# A nanobody against the helical face of citrate lyase acyl carrier protein

A cysteine sits near the start of a helix on this target, with valine and alanine side chains around it and arginines and glutamates just beyond. The protein is the citrate lyase acyl carrier protein from Bacillota, and the binder is a 119-residue nanobody. The structures and binding changes described here are all predictions of a computational model, not experimental observations.

Target sequence: MEIKKAAVAGTMESSDVYVEIKPASDIAVQIESVVAQQFGEEIERVVRQVLEENGVKGAHVSLNDKGAVECVIRARVETAIRRGEGERDQ

Starting nanobody: QLQLVETGGGLVKPGGSLRLSCVVSGFTSSDYLDAWVRQAPGKELEWVSVIYSYNGRIKYEDSVKGRFTISTDNAKNTLYLQMSSLKPEDTAVYYCARFDFDDDSGKYWGQGTQVTVSS

Predicted starting complex, target first:
């Protein structure tokens, strides 16, 4: 997939994650998390895995994580990708 | 609103099996992620398995692969977790959850069901 526009997904609520994705020529991931010291590398790995699974070759992704479980992180990143590609128009 | 209710928990011996059910009632979109998540005593929430509504893709946490199976029965609006080869470390409260892809505030959790694996 190609990221064609900036998009967001998720919320700033407890146990959730807020994701922003933007078009770019490379992959960059920036993570702010209440658990960044313990789990920052794992969160980044999950984000990069979701990008790879969706065939995203260029994006800047920012996350603000309020303690989301991994499956929530995956869900919000995938939603952001789909919104940034323009697949879901709501 | 959407409600999720887990059933099927209980006490089981190591090596045993249980099937958890999560009945979903109320309105839902067609595009969501269903999940099983667990919390062992004194530990953080840990995801177990997920299934995507739009393509049926399934993922498992490594510690449960080959032992647990997630499935759905859309006619009954029910999510299942078949657990086999249970171990004491599987002891936890198990929650089902749904995350709506069309509405970011659409996060729904059940109340949980206790699974205890002990001699």
């Amino acid at each position: 997939m190609e990221i064609k526009k900036a998009a967001v997904a998720g919320t700033m609520e407890s146990s959730d994650v807020y994701v922003e994705i933007k078009p770019a020529s490379d992959i960059a991931v920036q993570i702010e998390s209440v658990v960044a010291q313990q789990f920052g590398e794992e969160i980044e790995r999950v984000v990069r895995q979701v990008l790879e699974e969706n065939g995203v070759k260029g994006a800047h992704v920012s996350l603000n994580d309020k303690g989301a479980v991994e499956c929530v992180i995956r869900a919000r990143v995938e939603t952001a990708i789909r919104r940034g590609e323009g697949e879901r128009d709501q | 609103q959407l409600q999720l209710v887990e059933t099927g928990g209980g006490l089981v011996k190591p090596g045993g099996s249980l099937r958890l059910s999560c009945v979903v009632s109320g309105f839902t979109s067609s595009d969501y992620l269903d999940a099983w998540v667990r919390q062992a005593p004194g530990k953080e929430l840990e995801w177990v398995s997920v299934i995507y509504s739009y393509n049926g893709r399934i993922k498992y946490e490594d510690s449960v692969k080959g032992r647990f199976t997630i499935s759905t029965d859309n006619a009954k609006n029910t999510l299942y977790l078949q657990m086999s080869s249970l171990k004491p470390e599987d002891t936890a409260v198990y929650y089902c959850a749904r995350f709506d892809f069309d509405d970011d505030s659409g996060k729904y959790w059940g109340q949980g069901t206790q699974v205890t694996v002990s001699s």

Numbering runs sequentially along each chain and follows no antibody scheme. At the start, the nanobody's Leu45, Trp47, Val50 and Phe99 cover the target from Val69 to Val72, a stretch that includes the cysteine, Cys71. CDR2 faces the target's Glu53 and Glu78, while aspartates in CDR1 and CDR3 meet its arginines. Each mutant is made from the working design, the best so far, and compared with it.

## Along the central helix

Phe101Leu, in CDR3: predicted to be a far better binder. The phenylalanine rests on the target's Ala75 and makes a backbone hydrogen bond to Arg83. Leucine keeps Ala75, adds Glu78 and makes its backbone hydrogen bond to Thr79 instead. Elsewhere, the binder's Leu33 settles against the target's Arg74 and Ala75, and its Ala35 against Cys71. The smaller side chain probably lets the nanobody sit closer to the helix. Leu101 goes into the working design.

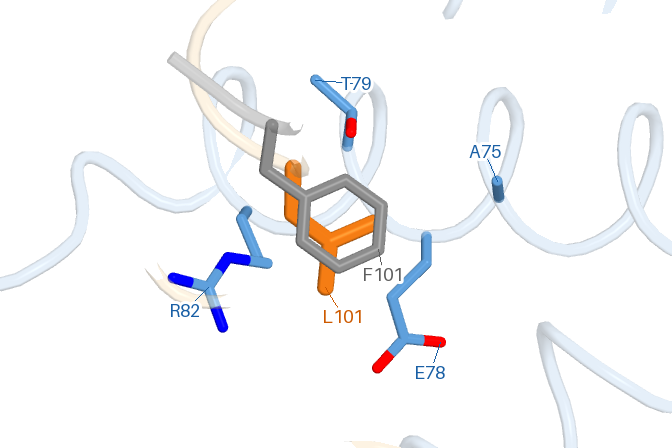
Phe101Leu, with the old side chain in gray, the new one in orange, and the target's Ala75, Glu78, Thr79 and Arg82 in blue. Here and below, any dashes link polar atoms that lie close in one sampled model; only those that persist from model to model count as bonds in the text.

For binding to the target, Tyr52Phe in CDR2 is predicted to be very harmful. Either ring lies against the target's Glu78, so removing the hydroxyl changes little locally. However, the binder's Leu33, Ala35 and Arg57 lose their packing on the target's Arg74, Cys71 and Glu53, respectively. The hydroxyl may help seat the ring in these polar surroundings, and Tyr52 stays.

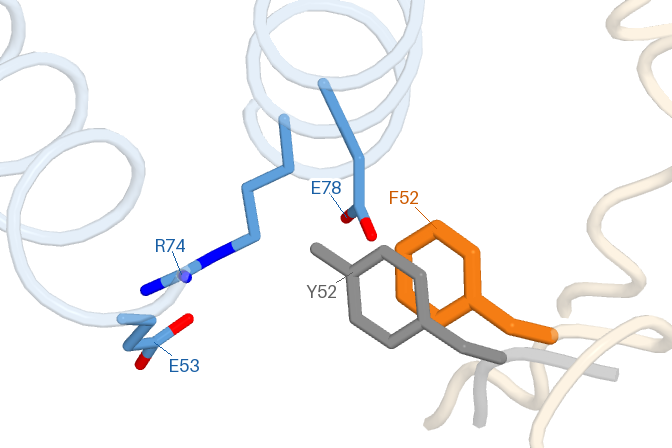
Tyr52Phe beside the target's Glu53, Arg74 and Glu78.

Once Leu33Asp is made in CDR1, the modelled interaction is severely undermined. Leucine lies against the target's Arg74 and Ala75, whereas the aspartate mutant cannot be placed reliably on the target. A nearby arginine might seem to invite an acid, but the likely cost is burying a short, charged group where nonpolar packing is needed.

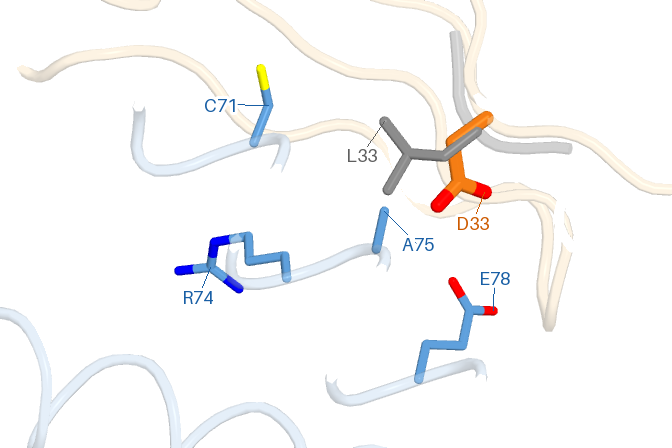
Leu33Asp with the target's Cys71, Arg74, Ala75 and Glu78.

Grafting Asp31Ser onto the working design leaves its predicted grip about the same. This CDR1 aspartate leans on the target's Arg82 and forms a salt bridge with it, and serine offers the same arginine a hydrogen bond. A neutral polar partner appears to be enough here. With no clear gain, the working design keeps Asp31.

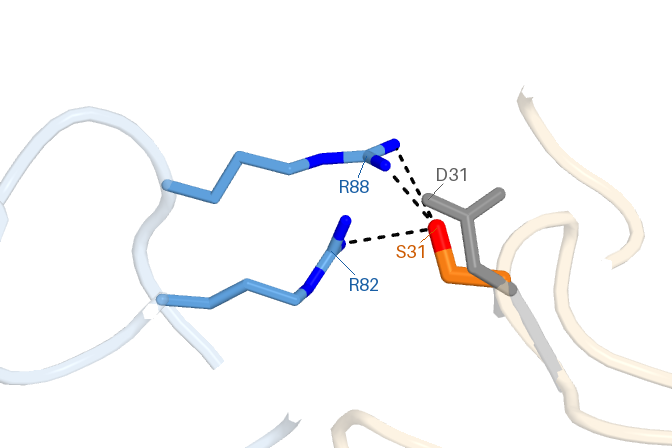
Asp31Ser near the target's Arg82 and Arg88.

The Val50Ser form of the binder is expected to grip the target much less tightly. Valine, in CDR2, sits against the target's Cys71, which serine only grazes. The binder's Trp47 also loses its hydrogen bond to the target's Glu70, and its Arg57 lets go of Glu53. A small polar side chain probably covers the cysteine poorly and unsettles the neighboring contacts.

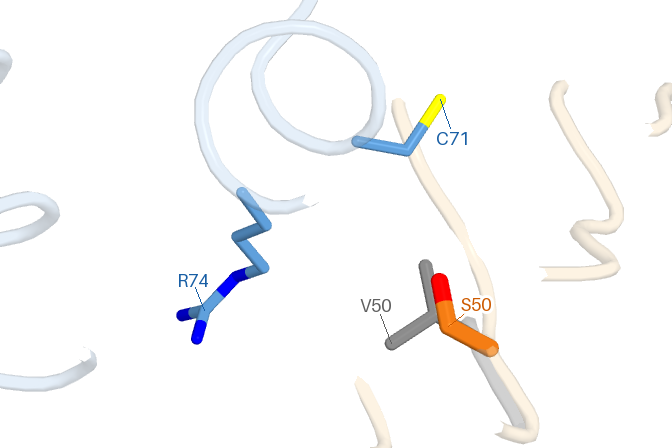
Val50Ser with the target's Cys71 and Arg74.

The Asp100Pro mutant's computed affinity decreases. This CDR3 position hardly meets the target: aspartate brushes Arg76 and Thr79, and proline only Thr79. The larger changes lie elsewhere. The binder's Val50 leaves Cys71, and its Tyr54 and Arg57 lose their hydrogen bond and salt bridge to the target's Glu78. New contacts from the binder's Tyr52 to Glu78 and Leu101 to Arg82 do not compensate. Proline may act by constraining the loop's backbone.

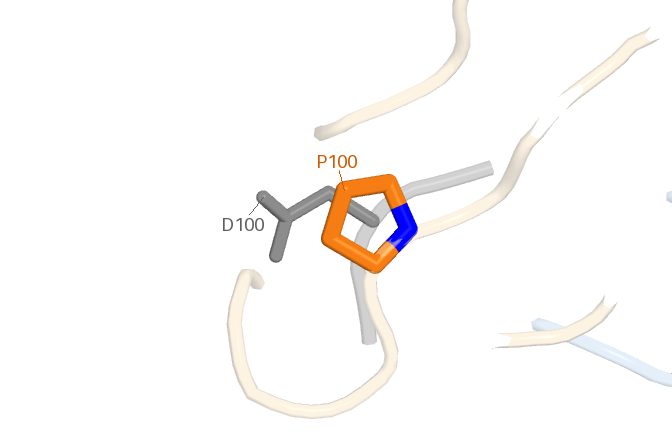
Asp100Pro, with no target residue close enough to be drawn.

## The CDR2 edge and the nonpolar patch

Arg57Lys, in CDR2: predicted to be a worse binder. Arginine lies along the target's Glu53 and forms salt bridges with it and with Glu78, while lysine finds no lasting partner. Despite some new hydrogen bonds elsewhere, the binder's Leu33 and Ala35 also lose their packing on the helix. The charge is unchanged, so the reach and breadth of the guanidinium group are probably what matter.

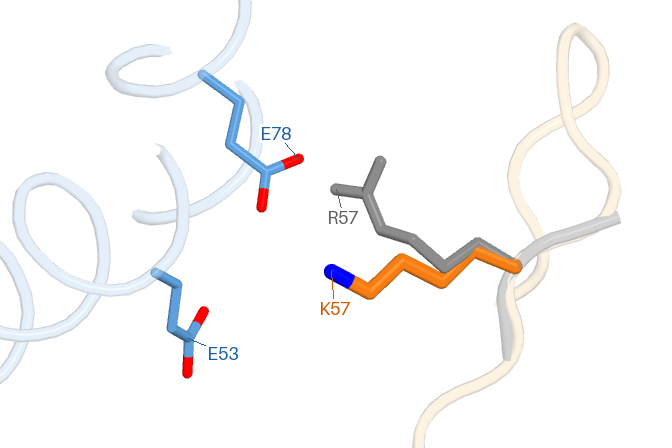
Arg57Lys with the target's Glu53 and Glu78, the old binder superposed on the new pose.

For binding, Phe99Glu in CDR3 is computed to be highly damaging. The phenyl ring covers the target's Cys71, Val72 and Ala75, and with glutamate there is no trustworthy bound structure to inspect. The patch is nonpolar, so a carboxylate would presumably give up its water and get little in return.

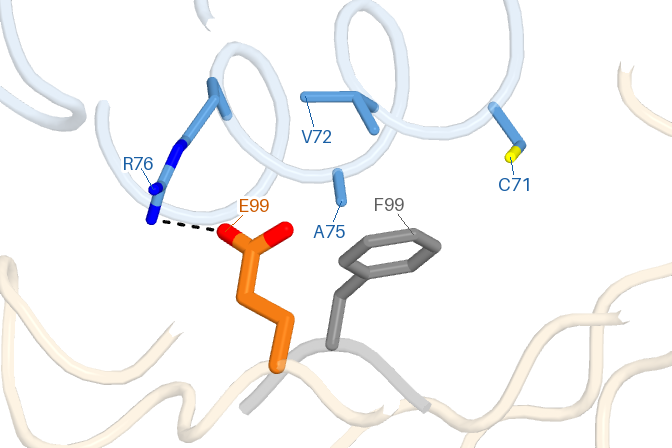
Phe99Glu among the target's Cys71, Val72, Ala75 and Arg76.

Once Phe99Trp is made, the predicted interaction is greatly weakened. Tryptophan keeps the target's Val72 but trades Cys71 and Ala75 for Asp16 and Arg76. The binder's Leu33 comes away from Arg74, and its Ala35 from Cys71. Being aromatic is apparently not enough, as the larger indole seems unable to occupy the phenyl ring's place.

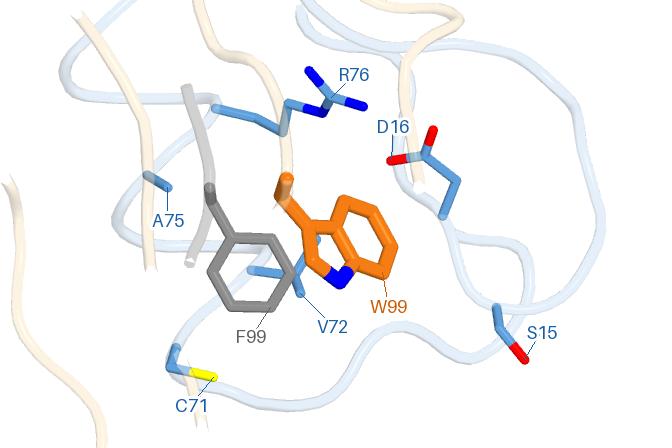
Phe99Trp with target residues including Asp16, Cys71, Val72, Ala75 and Arg76.

Putting Lys59Tyr into the working design loosens its modelled grip considerably. This CDR2 lysine lies against the target's Glu53 and Arg74 and forms a salt bridge with the glutamate. Tyrosine keeps that packing and also reaches the target's Gln49, but it offers Glu53 only a hydrogen bond, and the binder's Arg57 stops packing there. The positive charge seems to be worth more than the added surface.

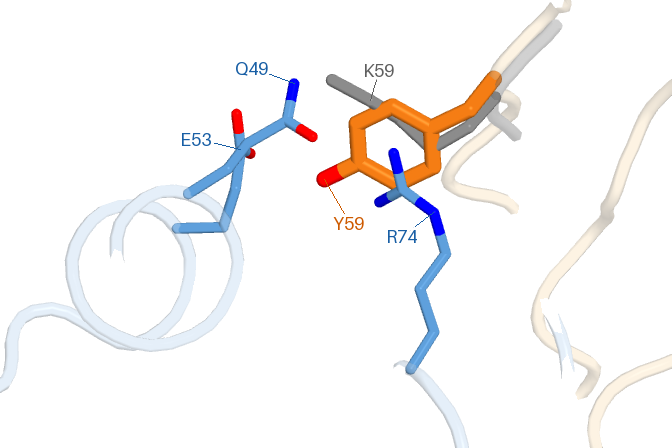
Lys59Tyr beside the target's Gln49, Glu53 and Arg74.

## CDR3 at the Gly10 loop and Arg76

The Asp104Leu mutant's predicted affinity falls sharply. In CDR3, Asp104 nestles against the target's Ala9 and Gly10, hydrogen bonds to the Gly10 backbone and forms a salt bridge with Arg83, while its own backbone bonds to Arg76. The leucine mutant has no dependable placement. Leucine is branched much like aspartate but can make none of the carboxylate's polar interactions, which probably explains the loss.

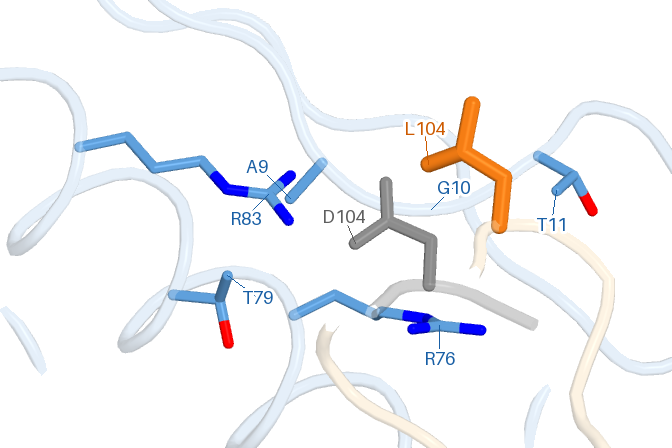
Asp104Leu with the target's Ala9, Gly10, Thr11, Arg76, Thr79 and Arg83.

Asp104Arg: expected to be a far worse binder. The aspartate's whole network gives way to a backbone hydrogen bond with the target's Thr11, and the binder's Leu33, Arg57 and Lys59 lose packing farther off. Together with the leucine result, this suggests that the site needs a compact acid able to serve Gly10 and Arg83 at once.

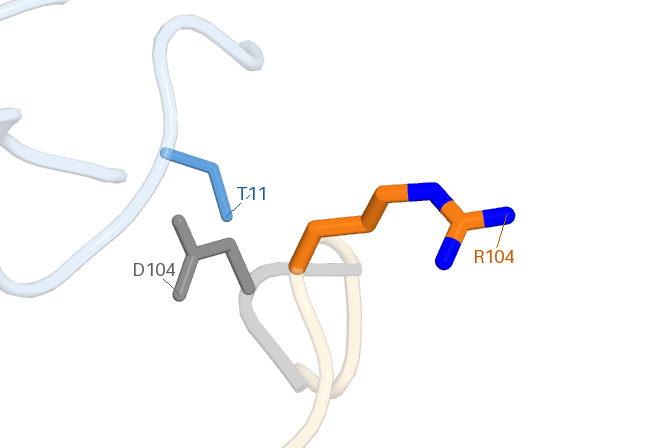
Asp104Arg with the target's Thr11, the old binder superposed on the new pose.

For binding to the target, Lys107Asp in CDR3 is predicted to be beneficial. Lysine forms salt bridges with the target's Glu13 and Asp16, but it also sits near the positive Arg76. Aspartate gives up those bridges and pairs with Arg76 itself. The binder's Asp104 now rests against that arginine as well, and its Leu101 reaches Arg82. CDR2 pays a price, including the contact from Val50 to Cys71 and the bridge from Arg57 to Glu78. Turning repulsion into attraction at Arg76 appears to outweigh the losses, and Asp107 joins Leu101 in the working design.

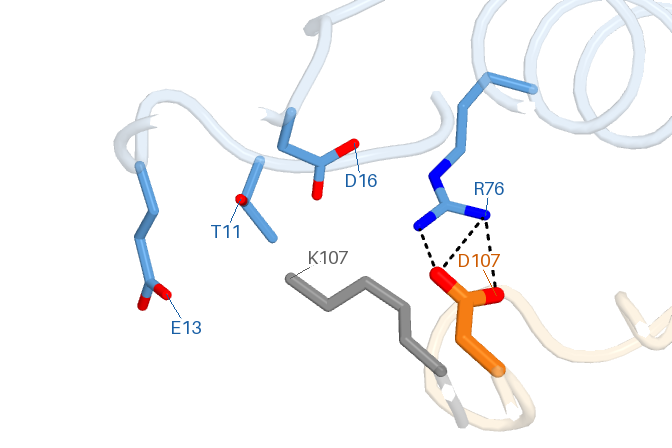
Lys107Asp among the target's Thr11, Glu13, Asp16 and Arg76.

## Around Ala75 and Glu78

Once Leu101Val is made, the computed interaction is much weaker. Leucine spans the target's Ala75, Glu78 and Arg82, with a backbone hydrogen bond to Thr79, and valine retains only Arg82. The binder's Asp102 gains a backbone hydrogen bond to Arg83, while its Asp31 stops packing against Arg82. This position seems to select for size and shape, with phenylalanine too bulky and valine too short.

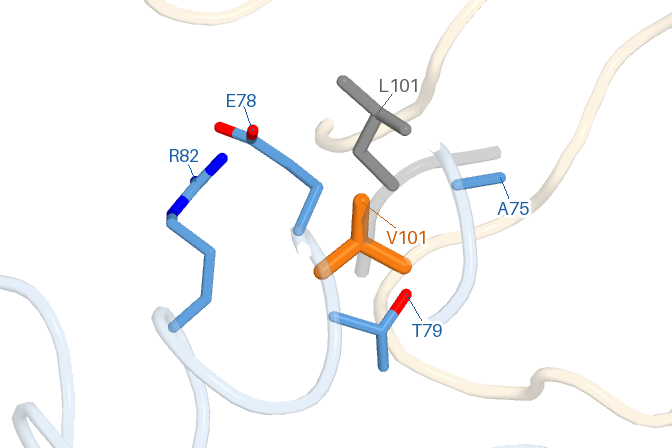
Leu101Val with the target's Ala75, Glu78, Thr79 and Arg82.

Grafting Leu33Tyr onto the working design greatly loosens its predicted grip. In this background, leucine only skims the target's Cys71, Arg74 and Ala75. Tyrosine presses on Ala75 and hydrogen bonds to the Cys71 backbone, but the binder's Tyr54 loses its bond to Glu78, and its Asp31 and Arg57 lose packing. The large ring probably gains its own contacts by shifting its neighbors out of place.

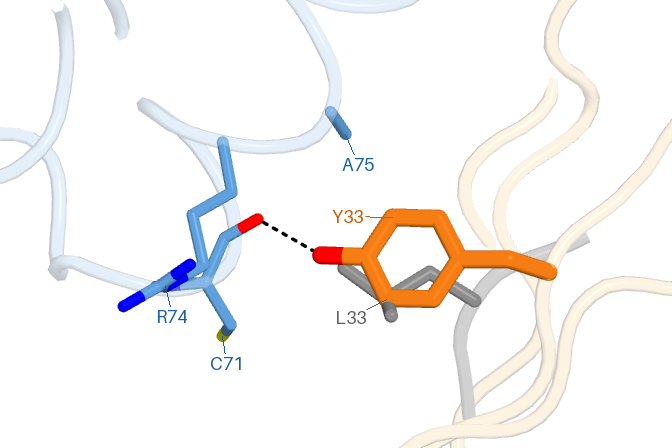
Leu33Tyr beside the target's Cys71, Arg74 and Ala75.

The Tyr52Phe form of the binder, now with Asp107 present, is modelled to grip less tightly. The ring lies on the target's Glu78 with or without its hydroxyl, and nothing else changes, so the contacts do not explain the loss. The penalty is milder than before, but the preference for tyrosine holds in both backgrounds.

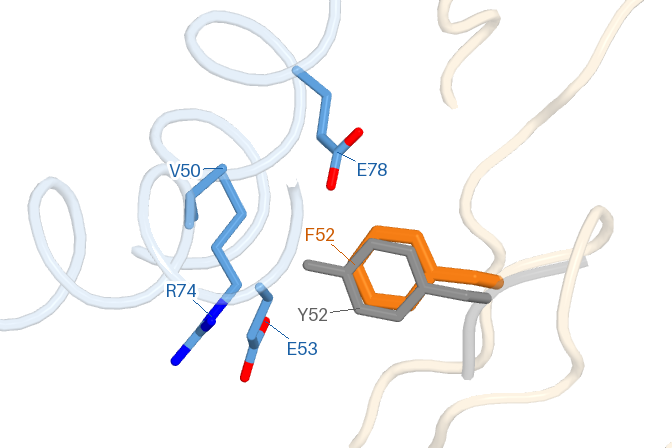
Tyr52Phe with the target's Val50, Glu53, Arg74 and Glu78.

In the same background, the Phe99Trp mutant's expected affinity drops steeply. Phenylalanine still covers the target's Cys71, Val72 and Ala75, and this time the tryptophan mutant settles into no convincing complex. Its contacts cannot be read, but the result fits the earlier inference that an indole is too large here.

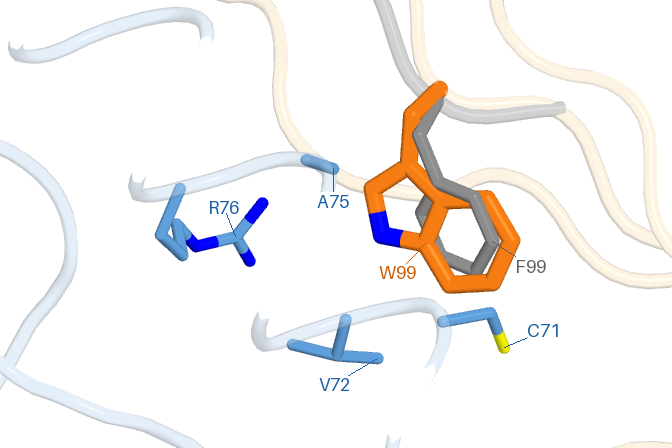
Phe99Trp with the target's Cys71, Val72, Ala75 and Arg76, the mutant superposed on the earlier design's pose.

## The whole interface

The best design carries two substitutions, Phe101Leu/Lys107Asp. It is predicted to bind far better than the starting nanobody, and its interface is modelled with confidence.

Final nanobody: QLQLVETGGGLVKPGGSLRLSCVVSGFTSSDYLDAWVRQAPGKELEWVSVIYSYNGRIKYEDSVKGRFTISTDNAKNTLYLQMSSLKPEDTAVYYCARFDLDDDSGDYWGQGTQVTVSS

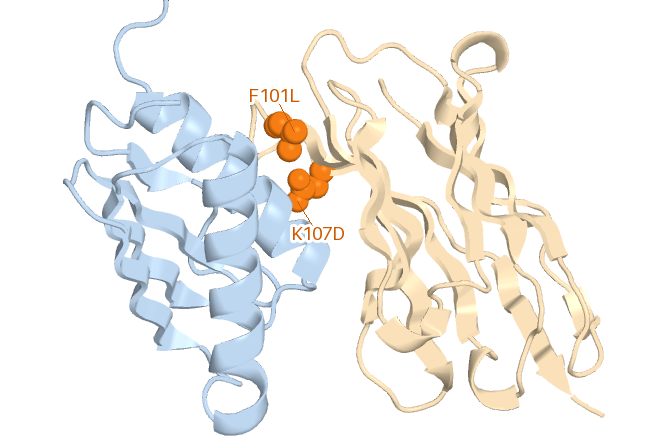
The final complex, with the target in pale blue, the binder in pale orange, and the Leu101 and Asp107 side chains as orange spheres.

The predictions favor a closely fitted nonpolar center over the target's Cys71, Val72 and Ala75. On the binder, that means phenylalanine at 99, leucines at 101 and 33, and valine at 50. The framework's Leu45 and Trp47 extend this surface to the target's Val69 and Glu70, though neither is varied here.

Around that center, the predictions favor charges matched to their partners. The binder's Asp104 serves the target's Gly10 backbone and Arg83, its Asp107 pairs with Arg76, and its Arg57 and Lys59 face Glu53. Tyrosine is preferred at binder position 52, against the target's Glu78, while position 31 accepts either aspartate or serine.

The changes to avoid are acids or small polar groups in the nonpolar center, larger rings at 33, 99 or 101, a shorter side chain at 101, proline at 100, and loss of the native charge at 59 or 104. Even conservative substitutions such as Arg57Lys and Tyr52Phe cost predicted binding, so a new side chain is best judged by how the whole interface settles around it.